Designing a minibinder against a flavin reductase

How does a small helical protein hold on to a surface where oily and charged groups lie side by side? This site on a flavin reductase from Alphaproteobacteria mixes phenylalanine rings, proline and alanine with arginines, aspartates and exposed loop backbone. Covering nonpolar atoms is generally favorable, but any polar group that loses its water needs a new partner.

The target sequence is: MSASAQLQPTAHHQEGERASLASADREAFIAAMSGAVTGVHVVATEGPAGQFGVTVSAVASVSADPPIVLACVNRRSPAADAIRRNGVFSINLLADHQTQVSDVFAGRAPDRAAFDFGCAEWREGPTGCKLLKDAVASFDCVVENVCDAGTHVVLFGRVVHALGAGHTPLAHHRRTYCTASPIAAQT

The starting binder, 93 residues long, is: SAKERALEVFKRMASKLSKRDNGEKIEKYARLFQRQLEQYNADEELLIKLAKRNAVAFAMFNGGGGDDDDFDFNLDDLDDDDKEFVFYYYYFF

The two are predicted to dock like this:
Amino acid sequence: MSASAQLQPTAHHQEGERASLASADREAFIAAMSGAVTGVHVVATEGPAGQFGVTVSAVASVSADPPIVLACVNRRSPAADAIRRNGVFSINLLADHQTQVSDVFAGRAPDRAAFDFGCAEWREGPTGCKLLKDAVASFDCVVENVCDAGTHVVLFGRVVHALGAGHTPLAHHRRTYCTASPIAAQT
Amino acid sequence: SAKERALEVFKRMASKLSKRDNGEKIEKYARLFQRQLEQYNADEELLIKLAKRNAVAFAMFNGGGGDDDDFDFNLDDLDDDDKEFVFYYYYFF
Repeated sequence: MSASAQLQPTAHHQEGERASLASADREAFIAAMSGAVTGVHVVATEGPAGQFGVTVSAVASVSADPPIVLACVNRRSPAADAIRRNGVFSINLLADHQTQVSDVFAGRAPDRAAFDFGCAEWREGPTGCKLLKDAVASFDCVVENVCDAGTHVVLFGRVVHALGAGHTPLAHHRRTYCTASPIAAQT
Repeated sequence: SAKERALEVFKRMASKLSKRDNGEKIEKYARLFQRQLEQYNADEELLIKLAKRNAVAFAMFNGGGGDDDDFDFNLDDLDDDDKEFVFYYYYFF
């Protein structure tokens, strides 16, 4: 579509042009996303394909009845392949004292191999998945659906067991760990 | 065995990604990784992926040393698949 072209399509030929719009620049997208505040989560799986875990930021509640959550996992993580094969996963919302666990499952493990479950204490859920002790919350899930989405897969999980605790959540903003405090704590 | 092959993949890739002699650090990490591998019950395909992820993790965080860091430059020598590991890191924010 050269700017110098004089032949213009009719209005009917314009119908699909918005679908052909180019994606935003990757660096611009990442920079913009870094301004979001996210929770910090470890997604874990257990089963015939093996035990794997990975730190993720993209978790959301999808449905209350049935209870459904989603998590986005990089397709290059062995956890993504293992979850598809095992059919189960847990989502563990980390507390603000669990940055070491976050680091291990993100591949930042100075004193141990990355992705090592030995960095923490775990309980076993009904699916066989590990549930992180002292997490803010844990959701033990059966895979409901998996959608490919570019670099990641979106895992939809039907929650078969949910735990919560009174810990302050670990958050992430502008590539820094942070925590949450009520705005009412301001003067 | 699959675990022995995964350990060899880790050592070779970690060594390839490092332009300096990091042999002592690689061996220290390899012993930690070997203990991790003994806890896994997974097929070879997934263990090889885990080994490659550990090699990239080593290169990004353990191989720099702090004084002279060739790993930032060596990330340009990674194939597109391994460069996506860096993109994945940014999604953790």

Every structure and binding outcome described here is computed rather than measured. Each design is compared with the baseline, the best binder up to that point.

Binder Y40 sits in a loop, resting against target Q51 and F52 and hydrogen bonding to the backbone of target F115. Does Y40N raise predicted binding?

Prediction: It does, by a large margin. N40 gives up the tyrosine's contacts and hydrogen bonds to the backbone of target Q51. Binder Q36 also loses contact with target A113, and binder L46 with target A49. A short amide may suit this loop better than a bulky ring, even though it covers less surface. Y40N enters the baseline.

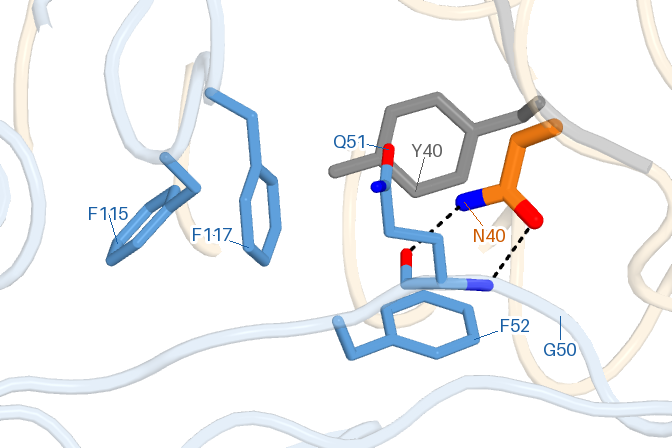
Y40N beside target Q51, F52 and F115, with the old side chain gray, the new one orange and target residues blue. The close-ups each come from a single predicted structure, whose polar contacts are dashed; the text follows the consensus of the predictions, so the two can differ.

In helix 4, binder Y88 hydrogen bonds to target R26 and leans on target T151. What is Y88F likely to do to binding?

Prediction: Likely nothing. F88 keeps the T151 contact without the hydrogen bond, and binder F93 picks up target S57. The hydroxyl seems dispensable, perhaps because water serves the arginine equally well. The baseline keeps Y88.

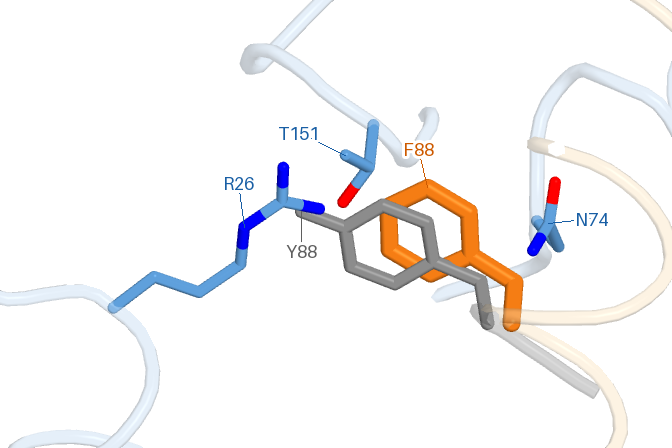
Y88F with target R26, N74 and T151.

The binder's D81, also in helix 4, lies against target R76 and forms a salt bridge with it. Is modelled binding diminished in the D81Q variant?

Prediction: No, it is undiminished. Q81 finds no lasting partner on the target, which suggests that the salt bridge adds little, as is common for charge pairs open to water. The change is not carried forward.

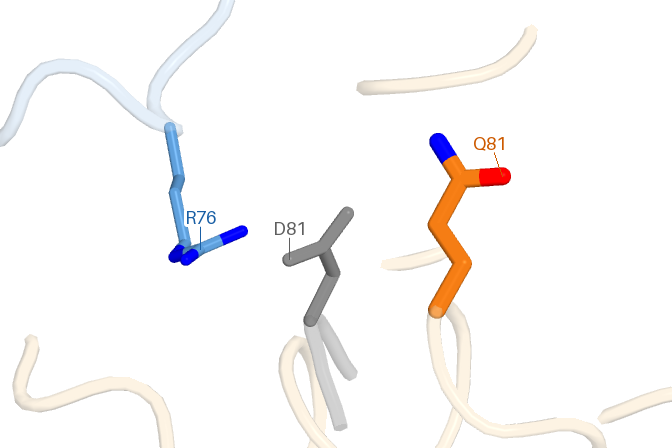
Binder change D81Q beside target R76.

Binder K49, in helix 3, touches target P78 and pairs with the charge of the target's D81. Could K49Y cost the binder some of its grip?

Prediction: Yes, the modelled grip loosens. Y49 still touches P78, and binder Q36 regains target A113, but the salt bridge is gone. A neutral ring probably cannot replace a positive charge beside this aspartate. K49 stays.

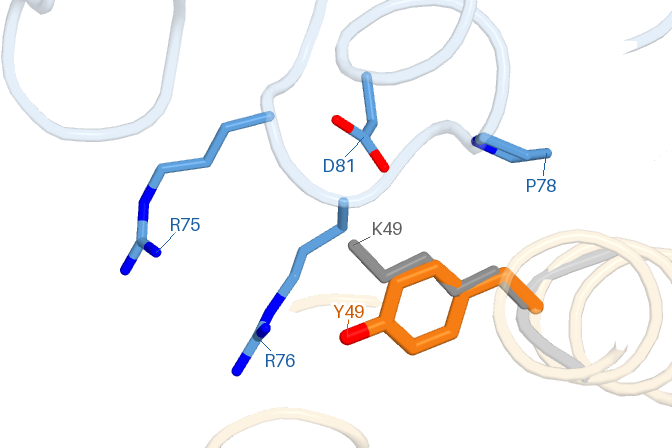
K49Y near target P78 and D81.

Binder L46, in helix 3, nestles among target F52, P78, D81, A82 and R85. How would you classify the effect of L46V on predicted affinity: enhancing, neutral or detrimental?

Prediction: Severely detrimental. The variant cannot be placed reliably on the target, so its contacts are unknown. Valine is shorter than leucine and less comfortable in a helix, and may fail to fill this hollow. The baseline is unchanged.

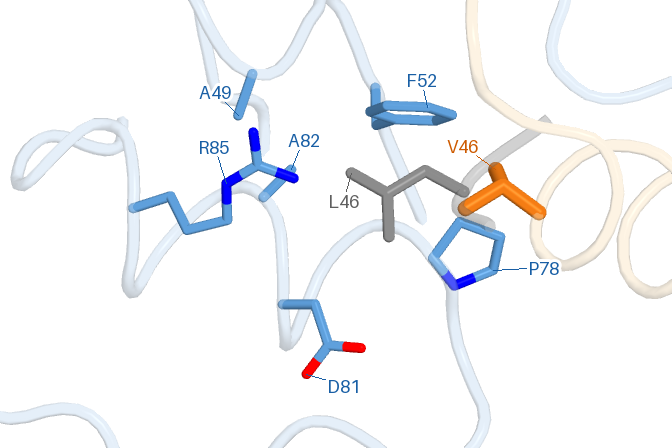
L46V among target F52, P78, D81, A82 and R85.

L46E puts a carboxylate in place of the same binder leucine, with its contacts running from target F52 to R85. Does this variant gain or lose affinity?

Prediction: It loses a great deal of computed affinity, and no dependable binding arrangement emerges. Although target R85 offers an opposite charge, glutamate would also face nonpolar groups and target D81. Together with valine, this suggests that the position needs both reach and hydrophobicity. L46 is retained.

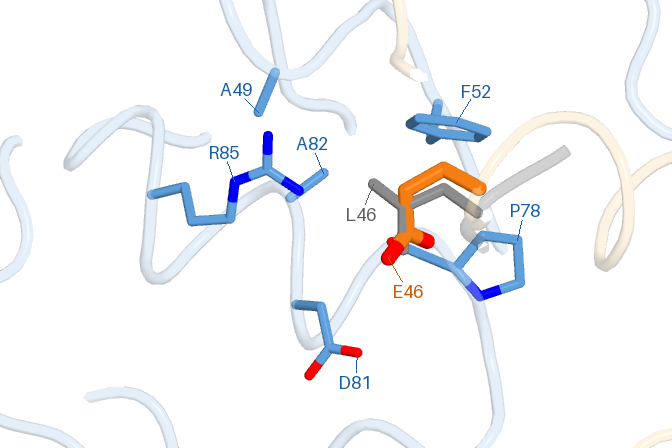
L46E with target F52, P78, D81, A82 and R85.

Binder F93, the last residue of the chain, contacts target T55 and A106 in the baseline. Does F93N raise predicted binding?

Prediction: It doesn't; binding is flat. N93 makes no persistent contact with the target. The phenylalanine's partners vary between models, so this tail is probably too loosely placed to act as an anchor. The baseline keeps F93.

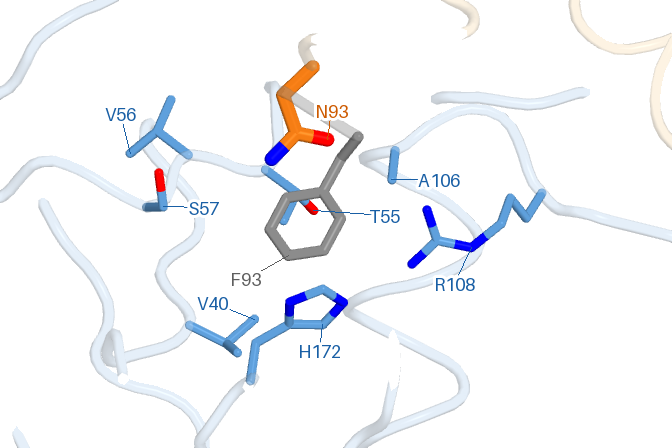
F93N near target T55, S57, A106 and H172.

Return to binder D81 and its salt bridge with target R76. What is D81N, which removes the charge while keeping roughly the same shape, likely to do to binding?

Prediction: Likely nothing. N81 stays against R76 and hydrogen bonds to it. Aspartate, asparagine and glutamine all fare alike despite their different contacts, so the position appears to contribute little. Aspartate remains.

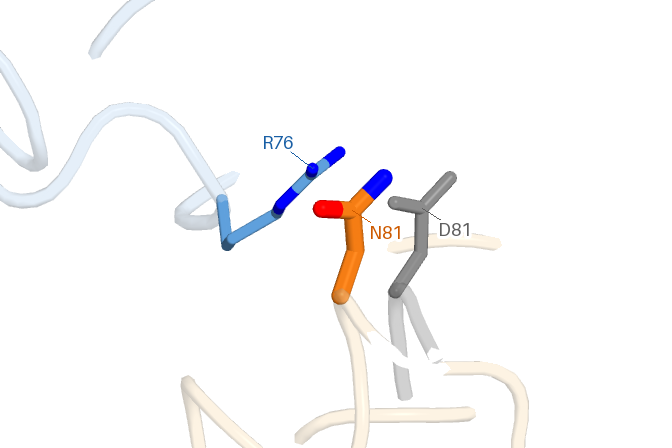
Binder change D81N next to target R76.

Binder D43, in the loop before helix 3, forms a salt bridge with target R85, while binder Y91 in helix 4 touches target M33. Is modelled binding diminished in the D43M + Y91V variant?

Prediction: Yes, greatly diminished. The binder has no trustworthy placement on the target. Losing the charge pair, losing the aromatic contact or disturbing the binder's fold could each be responsible, and this design cannot separate them. Neither change is kept.

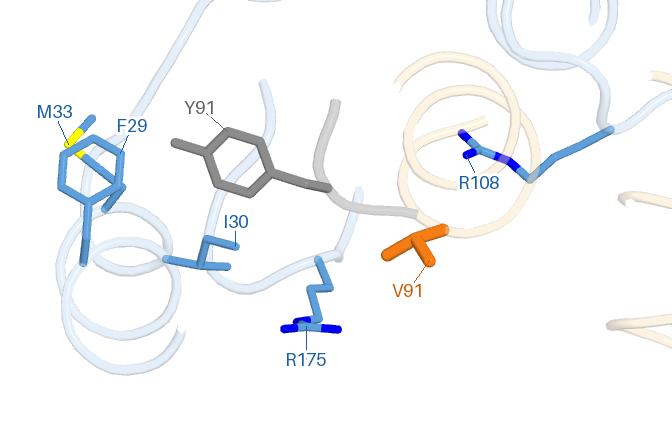
Y91V, with the variant laid onto the baseline's pose, near target F29, I30 and M33.

In helix 4, binder F85 lies against target R76, and binder F87 against target R26 and I30. Could F85Y + F87D cost the binder some of its grip?

Prediction: No, the modelled grip tightens. Y85 keeps the R76 contact, D87 only grazes R26, and binder L50 gains target P78. More polar side chains may suit these arginine-bearing surfaces, but the contacts do not clearly explain the gain, and neither change can take the credit alone. Both join the baseline.

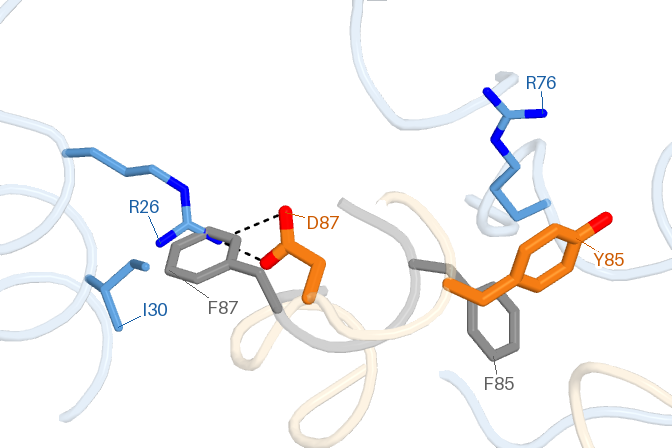
F85Y + F87D with target R26, I30 and R76.

Binder L50, in helix 3, now touches target F52, P78 and F115, whereas binder Y91 has no consistent partner in this baseline. Is L50R + Y91N enhancing, neutral or detrimental for predicted affinity?

Prediction: Strongly detrimental. R50 keeps F52 and hydrogen bonds to the F115 backbone, but loses the packing against P78 and F115. N91 remains unengaged. Contacts shift elsewhere too: binder Q36 loses its bond to target F115 and binder Y85 leaves target R76, while binder Y89 and F92 reach target G107 and T55, respectively. A charge forced into a nonpolar patch is a plausible cause, though Y91N may share the blame. Both changes are dropped.

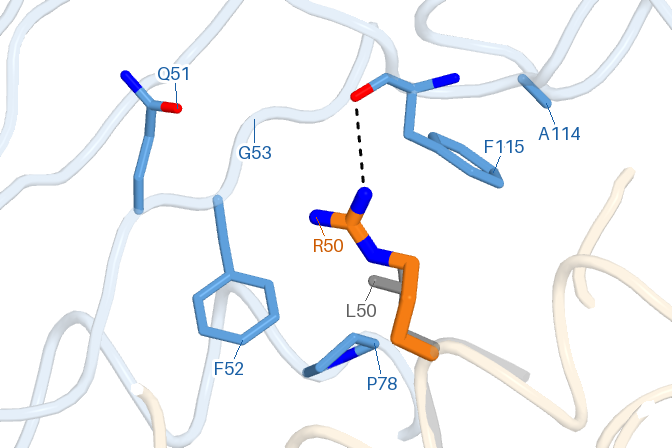
L50R among target F52, P78 and F115.

Farther along helix 3, the methyl group of binder A57 meets target G107. Does the A57I variant gain or lose affinity?

Prediction: It loses computed affinity, and heavily. I57 keeps G107 and adds target F115, so the contacts alone do not account for the loss. The branched side chain may be too bulky where the helix approaches the target's loop. A57 stays.

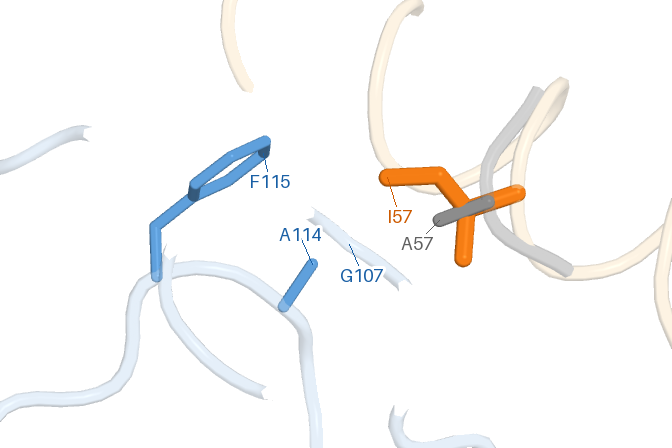
A57I beside target G107, A114 and F115.

Binder K49 still rests on target P78 and bridges to target D81. Does K49R raise predicted binding?

Prediction: It doesn't; binding is about level. R49 preserves both interactions, although binder Q36 loses its bond to the target F115 backbone and binder L46 loses target D81. Set beside the tyrosine result, this suggests that positive charge matters more than which residue supplies it. The baseline keeps lysine.

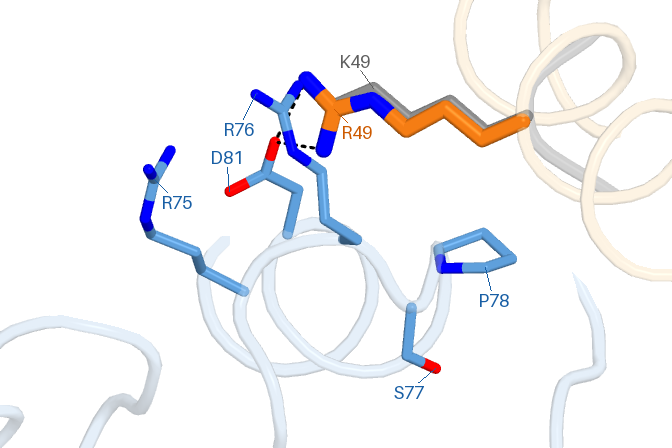
K49R near target P78 and D81.

Consider binder A57 again, sitting against target G107. What is A57S likely to do to binding?

Prediction: Likely nothing. S57 keeps the contact and adds a hydrogen bond to the G107 backbone, while binder R53 loses target S77 and binder F93 loses target V56. Serine is presumably small enough to fit where isoleucine is not, and its new bond may only repay the cost of shedding water. Alanine is retained.

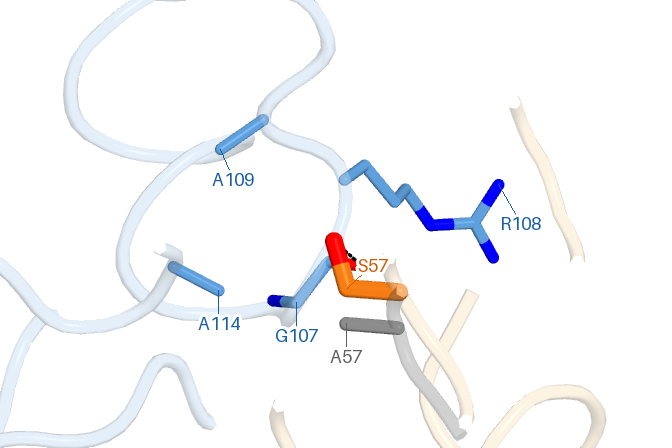
A57S with target G107, R108, A109 and A114.

Binder R53, in helix 3, lies against target S77 and F115. Is modelled binding diminished in the R53L variant?

Prediction: No; it is enhanced. L53 keeps only the F115 contact. Binder Q36 regains target A113, binder Y88 reaches target S77, and binder F61 trades target P110 for G107. The arginine makes no salt bridge with the target, so leucine probably offers the aromatic ring a nonpolar partner without the burden of a charge. R53L is carried forward.

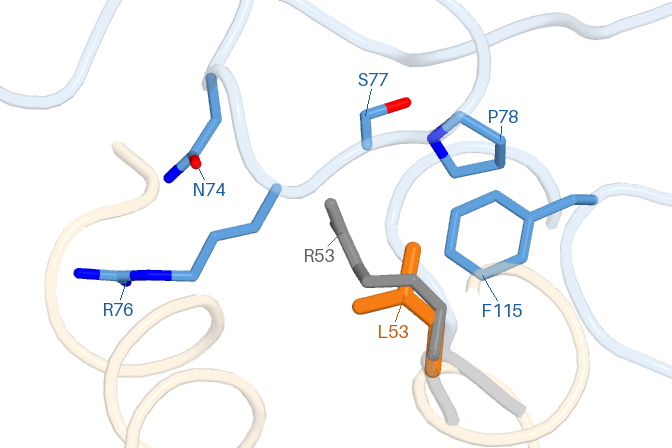
R53L near target S77, P78 and F115.

The best design overall is Y40N + R53L + F85Y + F87D. It is predicted to bind far better than the starting binder, with a confidently modelled interface.

Its sequence is: SAKERALEVFKRMASKLSKRDNGEKIEKYARLFQRQLEQNNADEELLIKLAKLNAVAFAMFNGGGGDDDDFDFNLDDLDDDDKEYVDYYYYFF

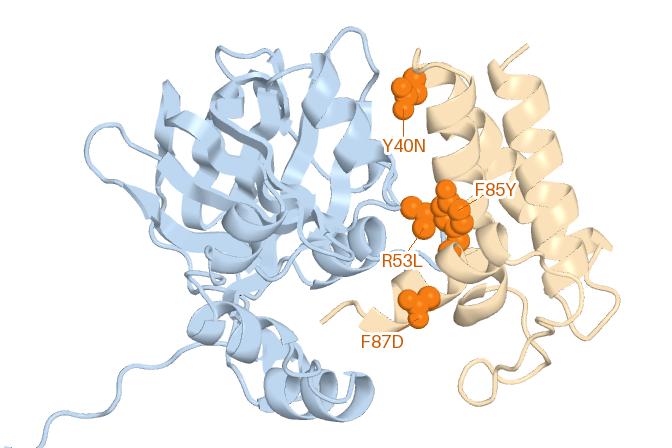
The final complex, with the target pale blue, the binder pale orange and side chains that differ from the start shown as orange spheres.

The predictions favor a nonpolar face on binder helix 3, with leucines at 46, 50 and 53 covering the patch formed by target F52, P78 and F115. Beside it, they favor lysine or arginine at binder 49 for target D81, and a small residue, alanine or serine, at binder 57 against target G107. Asparagine is preferred to tyrosine at binder 40, where it bonds to the backbone of target Q51. Binder Y29, Q36 and N54 bond to the backbone of the target loop carrying A114 and F115, though none is varied here.

On binder helix 4, the predictions favor Y85 and D87 as a pair, and in the final model D87 forms a salt bridge with target R26. Binder positions 81, 88 and 93 tolerate the changes tried. The changes to avoid are valine or glutamate at binder 46, a neutral ring at 49 and branched bulk at 57. Removing binder D43 from its pairing with target R85, putting a charge at binder 50 and replacing binder Y91 also look risky, though the predicted losses there come only from paired changes.